Biochemist: The target is a DUF1825 domain-containing protein: MSFFNSEVVRAEMTEIQELQEEVYGNVFKFPSMDKEEKKFHVSLLEKLIDKQRILYTRLSLSDDPEAKQMKDNIYESAKMMGLPDGTDMNVVFNNMSKMLDVMKDQIDKTGSDL

The starting antibody Fv, numbered sequentially along its heavy (HC) and light (LC) chains, is: VH: QVQLQQSRAELARPGASVKMSCKASGYISEDDVMQWVKQRPGQALEWIGYIDEEKGITKNNQKFKDKATLTADKSSSTAYMQLSSLTSDDSAVYYCARDYRPSSYWGQGTTLTVSS VL: DIVLTQSPAILSVTPGDSVSLSCRASQSVGMLIHWYQQRSHESPRLLITYPNYRVSGIPSRFSGNGSGTDFTLNINSVETEDFGMYFCQQQTSVPSTFGGGTKLEIK

The structures and binding effects here are model predictions, so experiments might show something different.

The first trial has D to L at HC position 99, R to K at HC 101 and Q to L at LC 91. The original residues touch target F28, G25 and P31, respectively. Would you expect these mutations to help the binder engage the target?

Structural biologist: Yes, they should help, and this becomes the parent sequence. HC L99 keeps target F28, HC K101 only grazes the surface, and LC L91 reaches both target F28 and P31. Two leucines probably suit the phenyl ring better than polar side chains do, though no mutation is isolated.

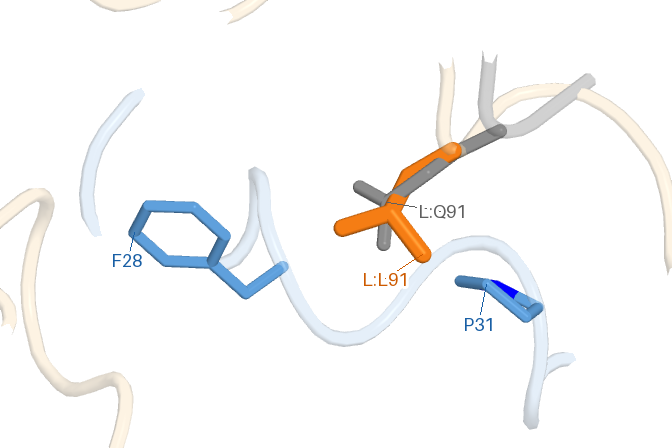
Q to L at LC 91 beside target F28 and P31, with the old side chain gray, the new one orange and target residues blue. Throughout, dashed lines are the polar contacts of just the one model drawn; some don't hold up in repeat predictions, and the text doesn't count them.

Biochemist: HC K101 skims target Y24 and G25, LC T49 target V27 and F28, and LC S93 target L114. What do K to P at HC 101, T to S at LC 49 and S to T at LC 93 do to affinity?

Structural biologist: They reduce predicted affinity, so the parent sequence stays. HC P101 and LC S49 meet target Y24, but HC Y50 and D52 lose hydrogen bonds to target S32, which may outweigh that gain.

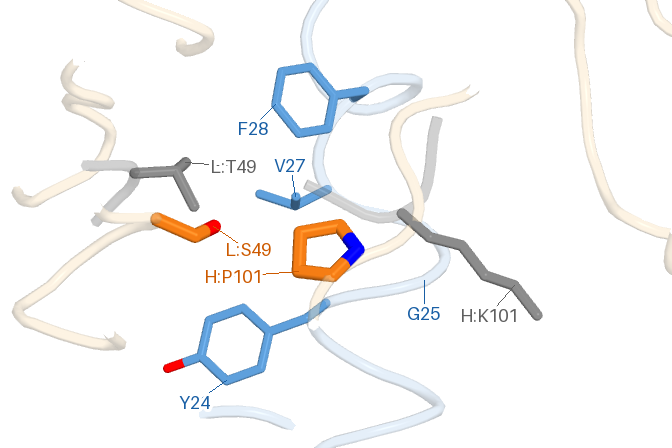
K to P at HC 101 and T to S at LC 49, near target Y24 and F28.

Biochemist: HC M34 has no stable target contact, while LC L32 rests on target F30 and M103. Tell me what M to I at HC 34 and L to Q at LC 32 do to affinity.

Structural biologist: They raise it in the model, and both carry forward. LC Q32 keeps the same partners, and HC I34 stays off the target. HC I57 picks up target S32, but the contacts offer no clear explanation.

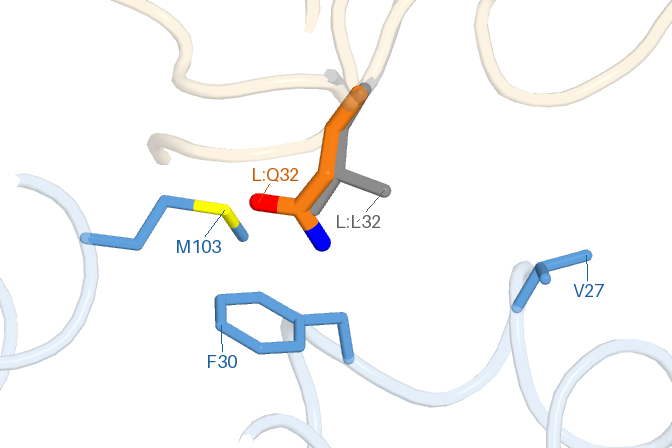
L to Q at LC 32, near target V27, F30 and M103.

Biochemist: HC E54 forms a salt bridge with target K29, and LC M31 touches target I49 and L100. LC Y50 lies against target Y24 and V27 and hydrogen-bonds to H41. What verdict would you give E to F at HC 54, M to L at LC 31 and Y to M at LC 50?

Structural biologist: Neutral; predicted binding is about flat, and the parent sequence stays. The salt bridge goes, but both LC replacements keep hydrophobic contacts. LC Q32 takes over the bond to target H41, perhaps compensating for the lost hydroxyl.

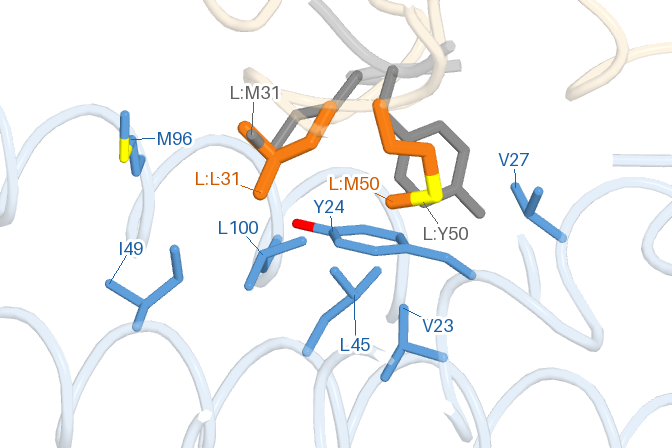
Y to M at LC 50 and M to L at LC 31, near target Y24, V27, L45 and L100.

Biochemist: HC P102 touches target Y24, LC M31 target I49 and L100, and LC L91 target F28 and P31. How would you characterise the impact on the bound state of P to S at HC 102, M to L at LC 31 and L to G at LC 91?

Structural biologist: The modelled bound state is destabilised, so none is kept. HC S102 bonds to the backbone of target Q20 and LC L31 finds hydrophobic partners, but LC G91 has no side chain to cover target F28, a likely cost.

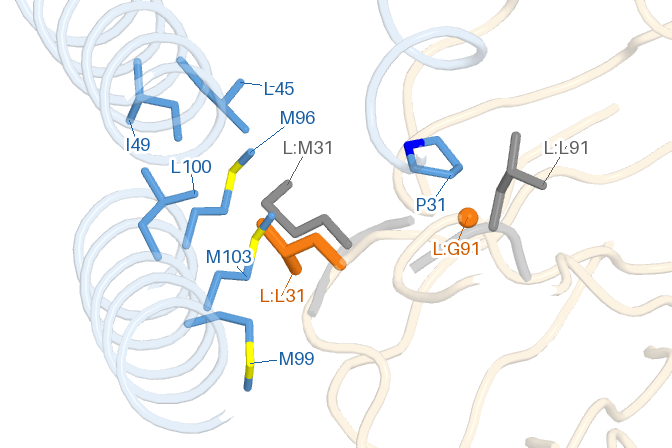
M to L at LC 31 and L to G at LC 91, near target P31, M99, L100 and M103.

Biochemist: HC Y50 lies on target P31 and S32 and bonds to the backbone of F28 and S32. HC E54 pairs with target K29, and LC L91 covers target F28 and P31. Would you expect Y to K at HC 50, E to A at HC 54 and L to I at LC 91 to help engagement?

Structural biologist: No, they should hinder it greatly, and they are dropped. No reliable binding arrangement emerges, so blaming the lost tyrosine is only a guess.

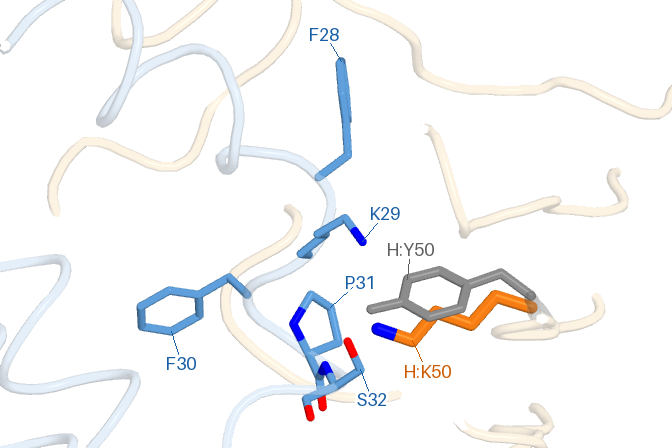
Y to K at HC 50, laid onto the parent pose beside target F28 through S32.

Biochemist: The backbone of HC D31 bonds to target K29, HC I57 touches target S32, and LC V94 grazes target P31. What do D to N at HC 31, I to P at HC 57 and V to I at LC 94 do to affinity?

Structural biologist: They reduce computed affinity and are discarded. HC N31 keeps its bond and LC I94 settles on target P31, but several contacts with target S32 disappear, as does the HC E54 salt bridge. Proline may distort this HC loop, CDR-H2.

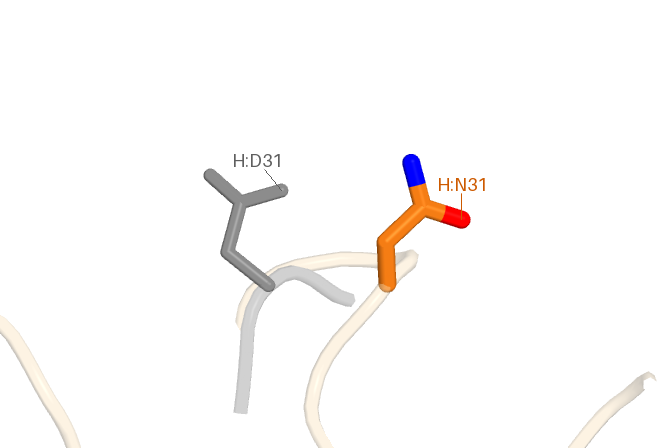
D to N at HC 31, with the old binder laid onto the new pose and no target residue close enough to draw.

Biochemist: HC K59 skims target P31 and S32, LC Q32 touches target F30 and M103, and LC Y53 meets target Y24. Tell me what K to T at HC 59, Q to L at LC 32 and Y to L at LC 53 do to affinity.

Structural biologist: They lower predicted affinity sharply, so the parent sequence stands. The binder cannot be placed with confidence. Earlier designs accommodate LC L32, which makes the lost aromatic ring a suspect, but the cause is unresolved.

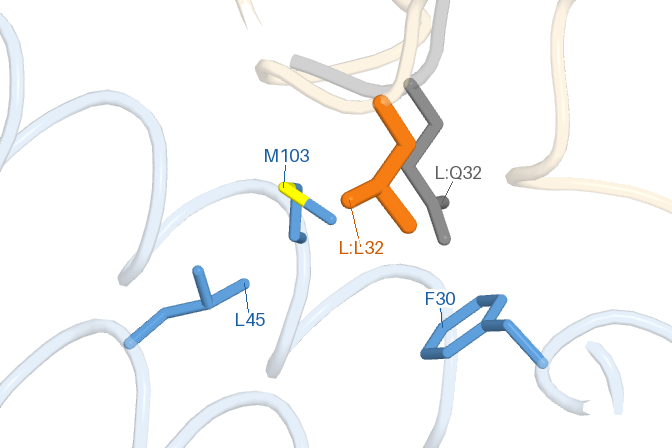
Q to L at LC 32, near target F30, L45 and M103.

Biochemist: HC K59 brushes target P31 and S32, and HC L99 sits against target F28. What is your verdict on K to Y at HC 59 with L to E at HC 99?

Structural biologist: Unfavourable; expected binding goes down, and neither is kept. HC Y59 meets target S32 as HC I57 loses it. HC E99 still touches target F28, where a carboxylate is probably costly to bury, as with the original aspartate.

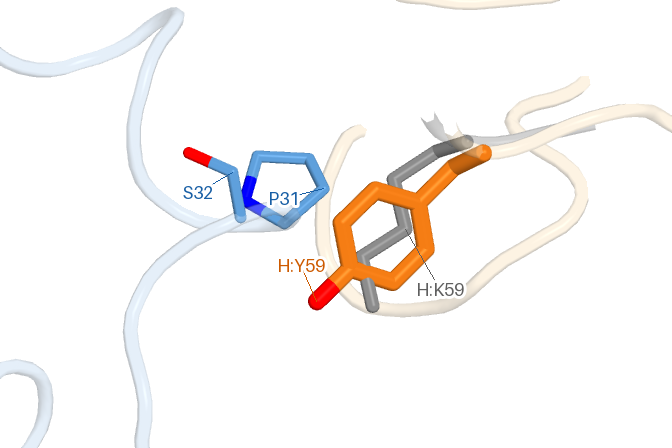
K to Y at HC 59, near target P31 and S32.

Biochemist: HC Y50 holds target F28, P31 and S32, HC K59 grazes the latter two, and LC G30 skims target M99 and M103. How do Y to S at HC 50, K to E at HC 59 and G to N at LC 30 affect the bound state?

Structural biologist: It is strongly destabilised in the model, so they are dropped. HC E59 reaches target S32 and LC N30 target M103, but HC S50 makes no lasting contact and HC D52 releases target S32. Serine seems too short to replace tyrosine.

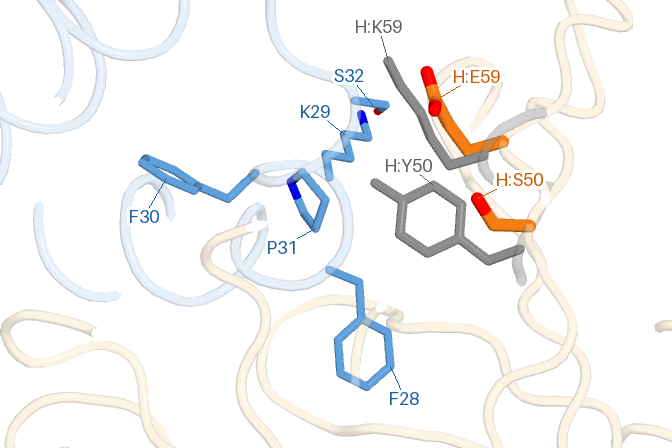
Y to S at HC 50 and K to E at HC 59, beside target F28 through S32.

Biochemist: HC P102 rests on target Y24, and LC T92 grazes target F30. Does P to S at HC 102, with T to S at LC 92, reduce affinity?

Structural biologist: No, predicted affinity is about the same, and the parent sequence stays. HC S102 keeps target Y24 and adds a backbone hydrogen bond, while LC S92 remains peripheral. Both sites appear to tolerate serine.

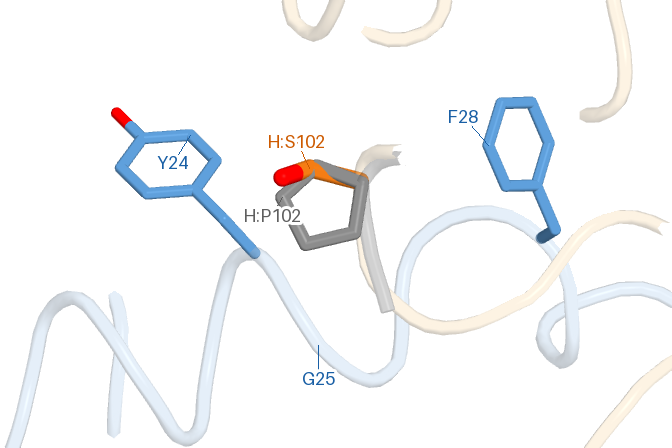
P to S at HC 102, near target Y24, G25 and F28.

Biochemist: HC D31 bonds through its backbone to target K29, HC K101 touches target G25, and HC S103 brushes target F28. Would you expect D to Q at HC 31, K to N at HC 101 and S to N at HC 103 to help engagement?

Structural biologist: No, modelled engagement seems unaffected, and none carries forward. HC Q31 keeps the bond, which presumably needs no particular side chain, and HC N103 is off the target. HC N101 adds a bond to the backbone of target Y24 without evident benefit.

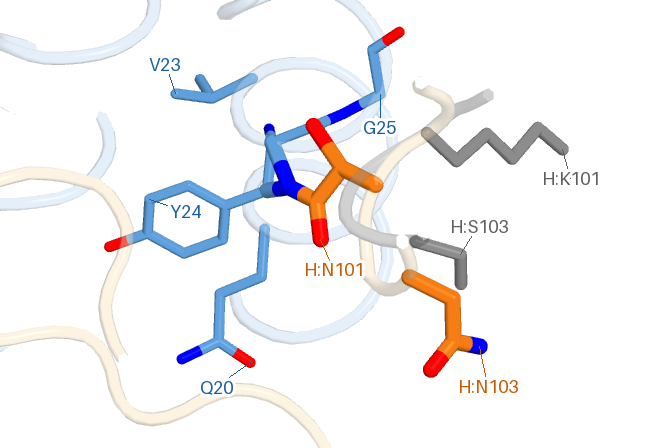
K to N at HC 101 and S to N at HC 103, near target Y24 and G25.

Biochemist: HC V33 touches target K29, while HC K55 bonds to the backbone of target S32 and pairs with E37. What do V to W at HC 33 and K to R at HC 55 do to affinity?

Structural biologist: They greatly reduce predicted affinity and are discarded. HC W33 contacts target F28 and K29. HC R55 keeps its salt bridge but brings positive charge near target K29, which loses its bonds to HC D31 and E54. Crowding and repulsion could both contribute.

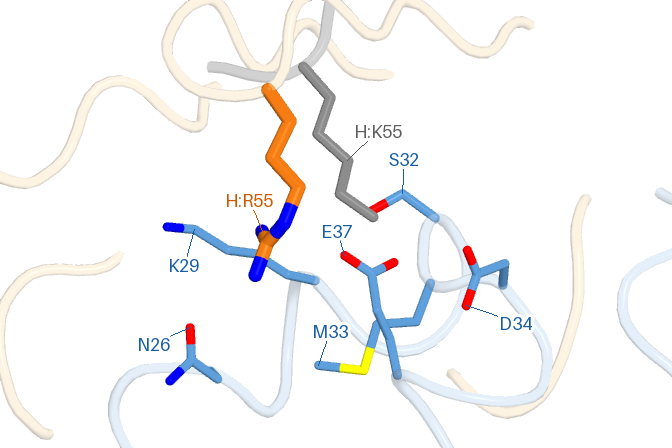
K to R at HC 55, near target K29, S32 and E37.

Biochemist: LC G30 skims target M99 and M103, LC H34 touches target V27 and F28, and LC L91 covers target F28 and P31. Tell me what G to N at LC 30, H to M at LC 34 and L to Q at LC 91 do to affinity.

Structural biologist: They lower it in the model, so the parent sequence stays. LC N30 gains a hydrogen bond to target Q106, but LC M34 loses target F28 and LC Q91 loses target P31. The fit around the phenyl ring probably suffers.

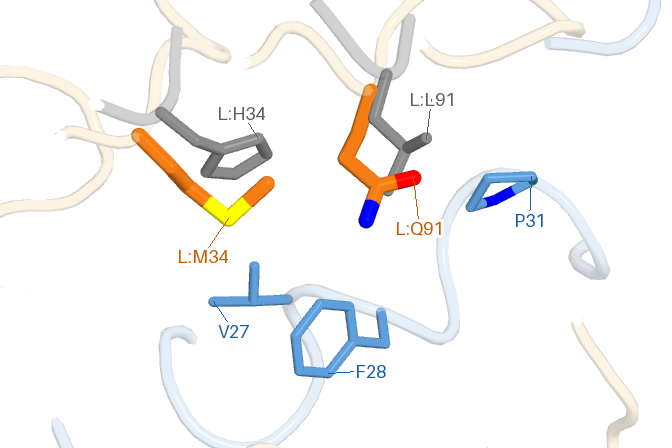
L to Q at LC 91 and H to M at LC 34, near target V27, F28 and P31.

Biochemist: LC G30 and L91 have those same neighbours, and LC Y50 engages target Y24, V27 and H41. What verdict would you give G to R at LC 30, Y to H at LC 50 and L to V at LC 91?

Structural biologist: Unfavourable; computed binding goes down, and they are dropped. The binder sits differently, with LC R30 on target E18, LC H50 bonding to target E22 and K47, and LC V91 out of contact. That shift obscures the individual effects.

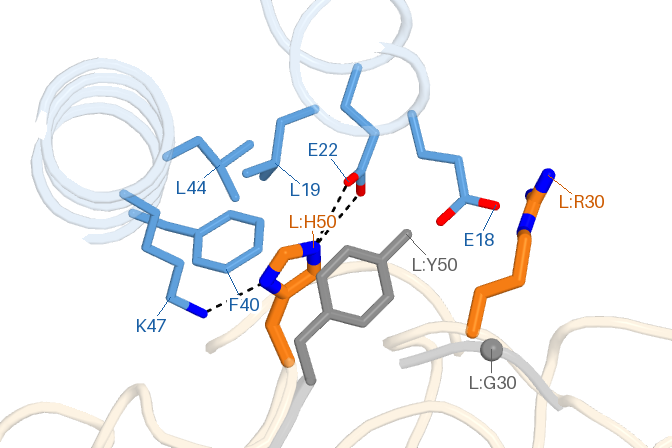
Y to H at LC 50 and G to R at LC 30 near target E18, E22 and K47, with the old binder laid onto the new pose.

Biochemist: HC K55 holds target S32 and E37, HC L99 touches target F28, and LC Y53 meets target Y24. How would you characterise the impact of K to T at HC 55, L to Q at HC 99 and Y to K at LC 53?

Structural biologist: The bound state is predicted to be severely destabilised, so none is kept. There is no trustworthy structure to read, but removing a salt bridge and two hydrophobic partners together may be too much.

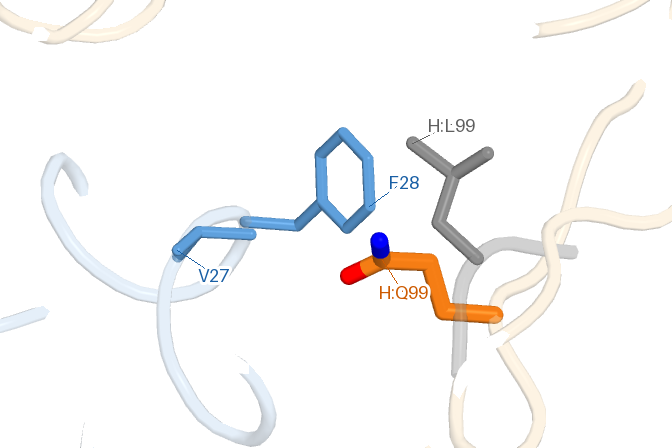
L to Q at HC 99, laid onto the parent pose beside target V27 and F28.

Biochemist: HC E54 pairs with target K29, LC S28 skims target M99, V102 and Q106, and LC V94 grazes target P31. Do E to K at HC 54, S to P at LC 28 and V to G at LC 94 reduce affinity?

Structural biologist: No, they raise predicted affinity, giving a new parent sequence. HC K54 and LC G94 make no stable contact, so that salt bridge appears dispensable. The LC P28 backbone bonds to target Q106, and LC M31 gains target L45 and M99. Proline may steady their shared loop.

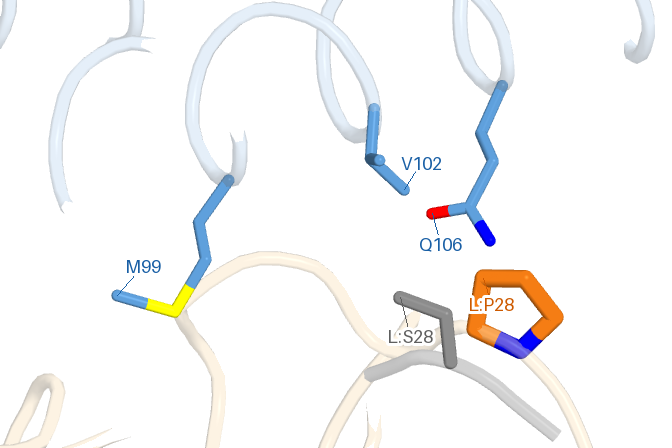
S to P at LC 28, near target M99, V102 and Q106.

Biochemist: LC M31 now touches target L45, I49, M96, M99 and M103. LC I33 has no lasting contact, and LC T92 brushes target F30 and P31. Would you expect M to L at LC 31, I to L at LC 33 and T to S at LC 92 to help engagement?

Structural biologist: Yes, they should help, and all are kept. LC L31 lies against target L45, M99, L100 and M103, and LC S92 bonds to target Q106. Both mutations appear in earlier trials without a gain, so the changed parent sequence may matter, or LC L33 may act indirectly, since it stays off the target.

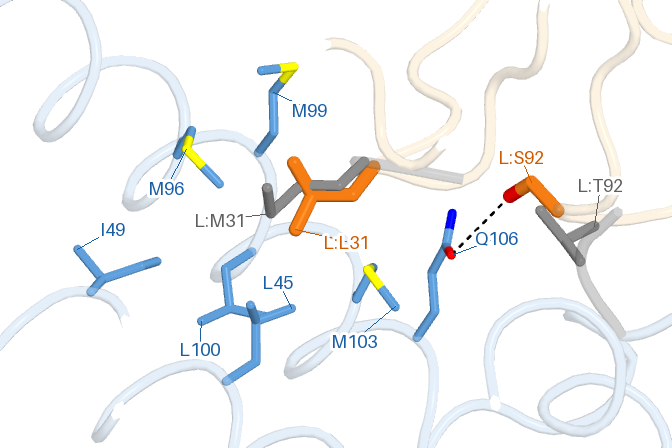
M to L at LC 31 and T to S at LC 92, near target L45, M99, M103 and Q106.

Biochemist: Which design is best overall?

Structural biologist: That one, which is predicted to bind far better than the starting design: VH: QVQLQQSRAELARPGASVKMSCKASGYISEDDVIQWVKQRPGQALEWIGYIDEKKGITKNNQKFKDKATLTADKSSSTAYMQLSSLTSDDSAVYYCARLYKPSSYWGQGTTLTVSS VL: DIVLTQSPAILSVTPGDSVSLSCRASQPVGLQLHWYQQRSHESPRLLITYPNYRVSGIPSRFSGNGSGTDFTLNINSVETEDFGMYFCQQLSSGPSTFGGGTKLEIK

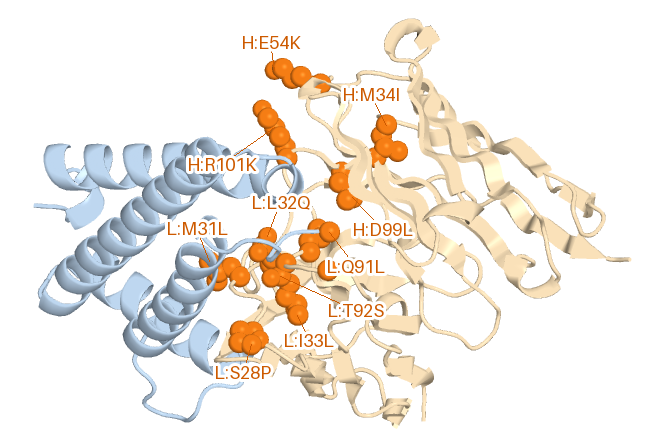
The whole final complex, with the target pale blue, the binder pale orange and side chains that differ from the start as orange spheres.

Biochemist: What does this target want from a binder?

Structural biologist: The predictions favor a largely hydrophobic surround for target F28, with leucines at HC 99 and LC 91 alongside LC H34 and L46. They favor tyrosine at HC 50, whose ring and hydroxyl can both pack and hydrogen-bond around target P31 and S32. Nearby, acidic HC D52 and basic HC K55 complement target K29 and E37.

LC Y50 and Y53 cover target Y24, although methionine seems tolerated at LC 50. LC P28, L31 and Q32 line the target helix from M99 to M103, with a hydrophobic side chain at LC 31, while small, polar LC S92 reaches target Q106.

The predictions disfavor polar replacements at HC 99, smaller or polar ones at LC 91, loss of HC Y50, and bulk at HC 33 combined with arginine at HC 55. Every trial combines mutations, so each preference remains an inference.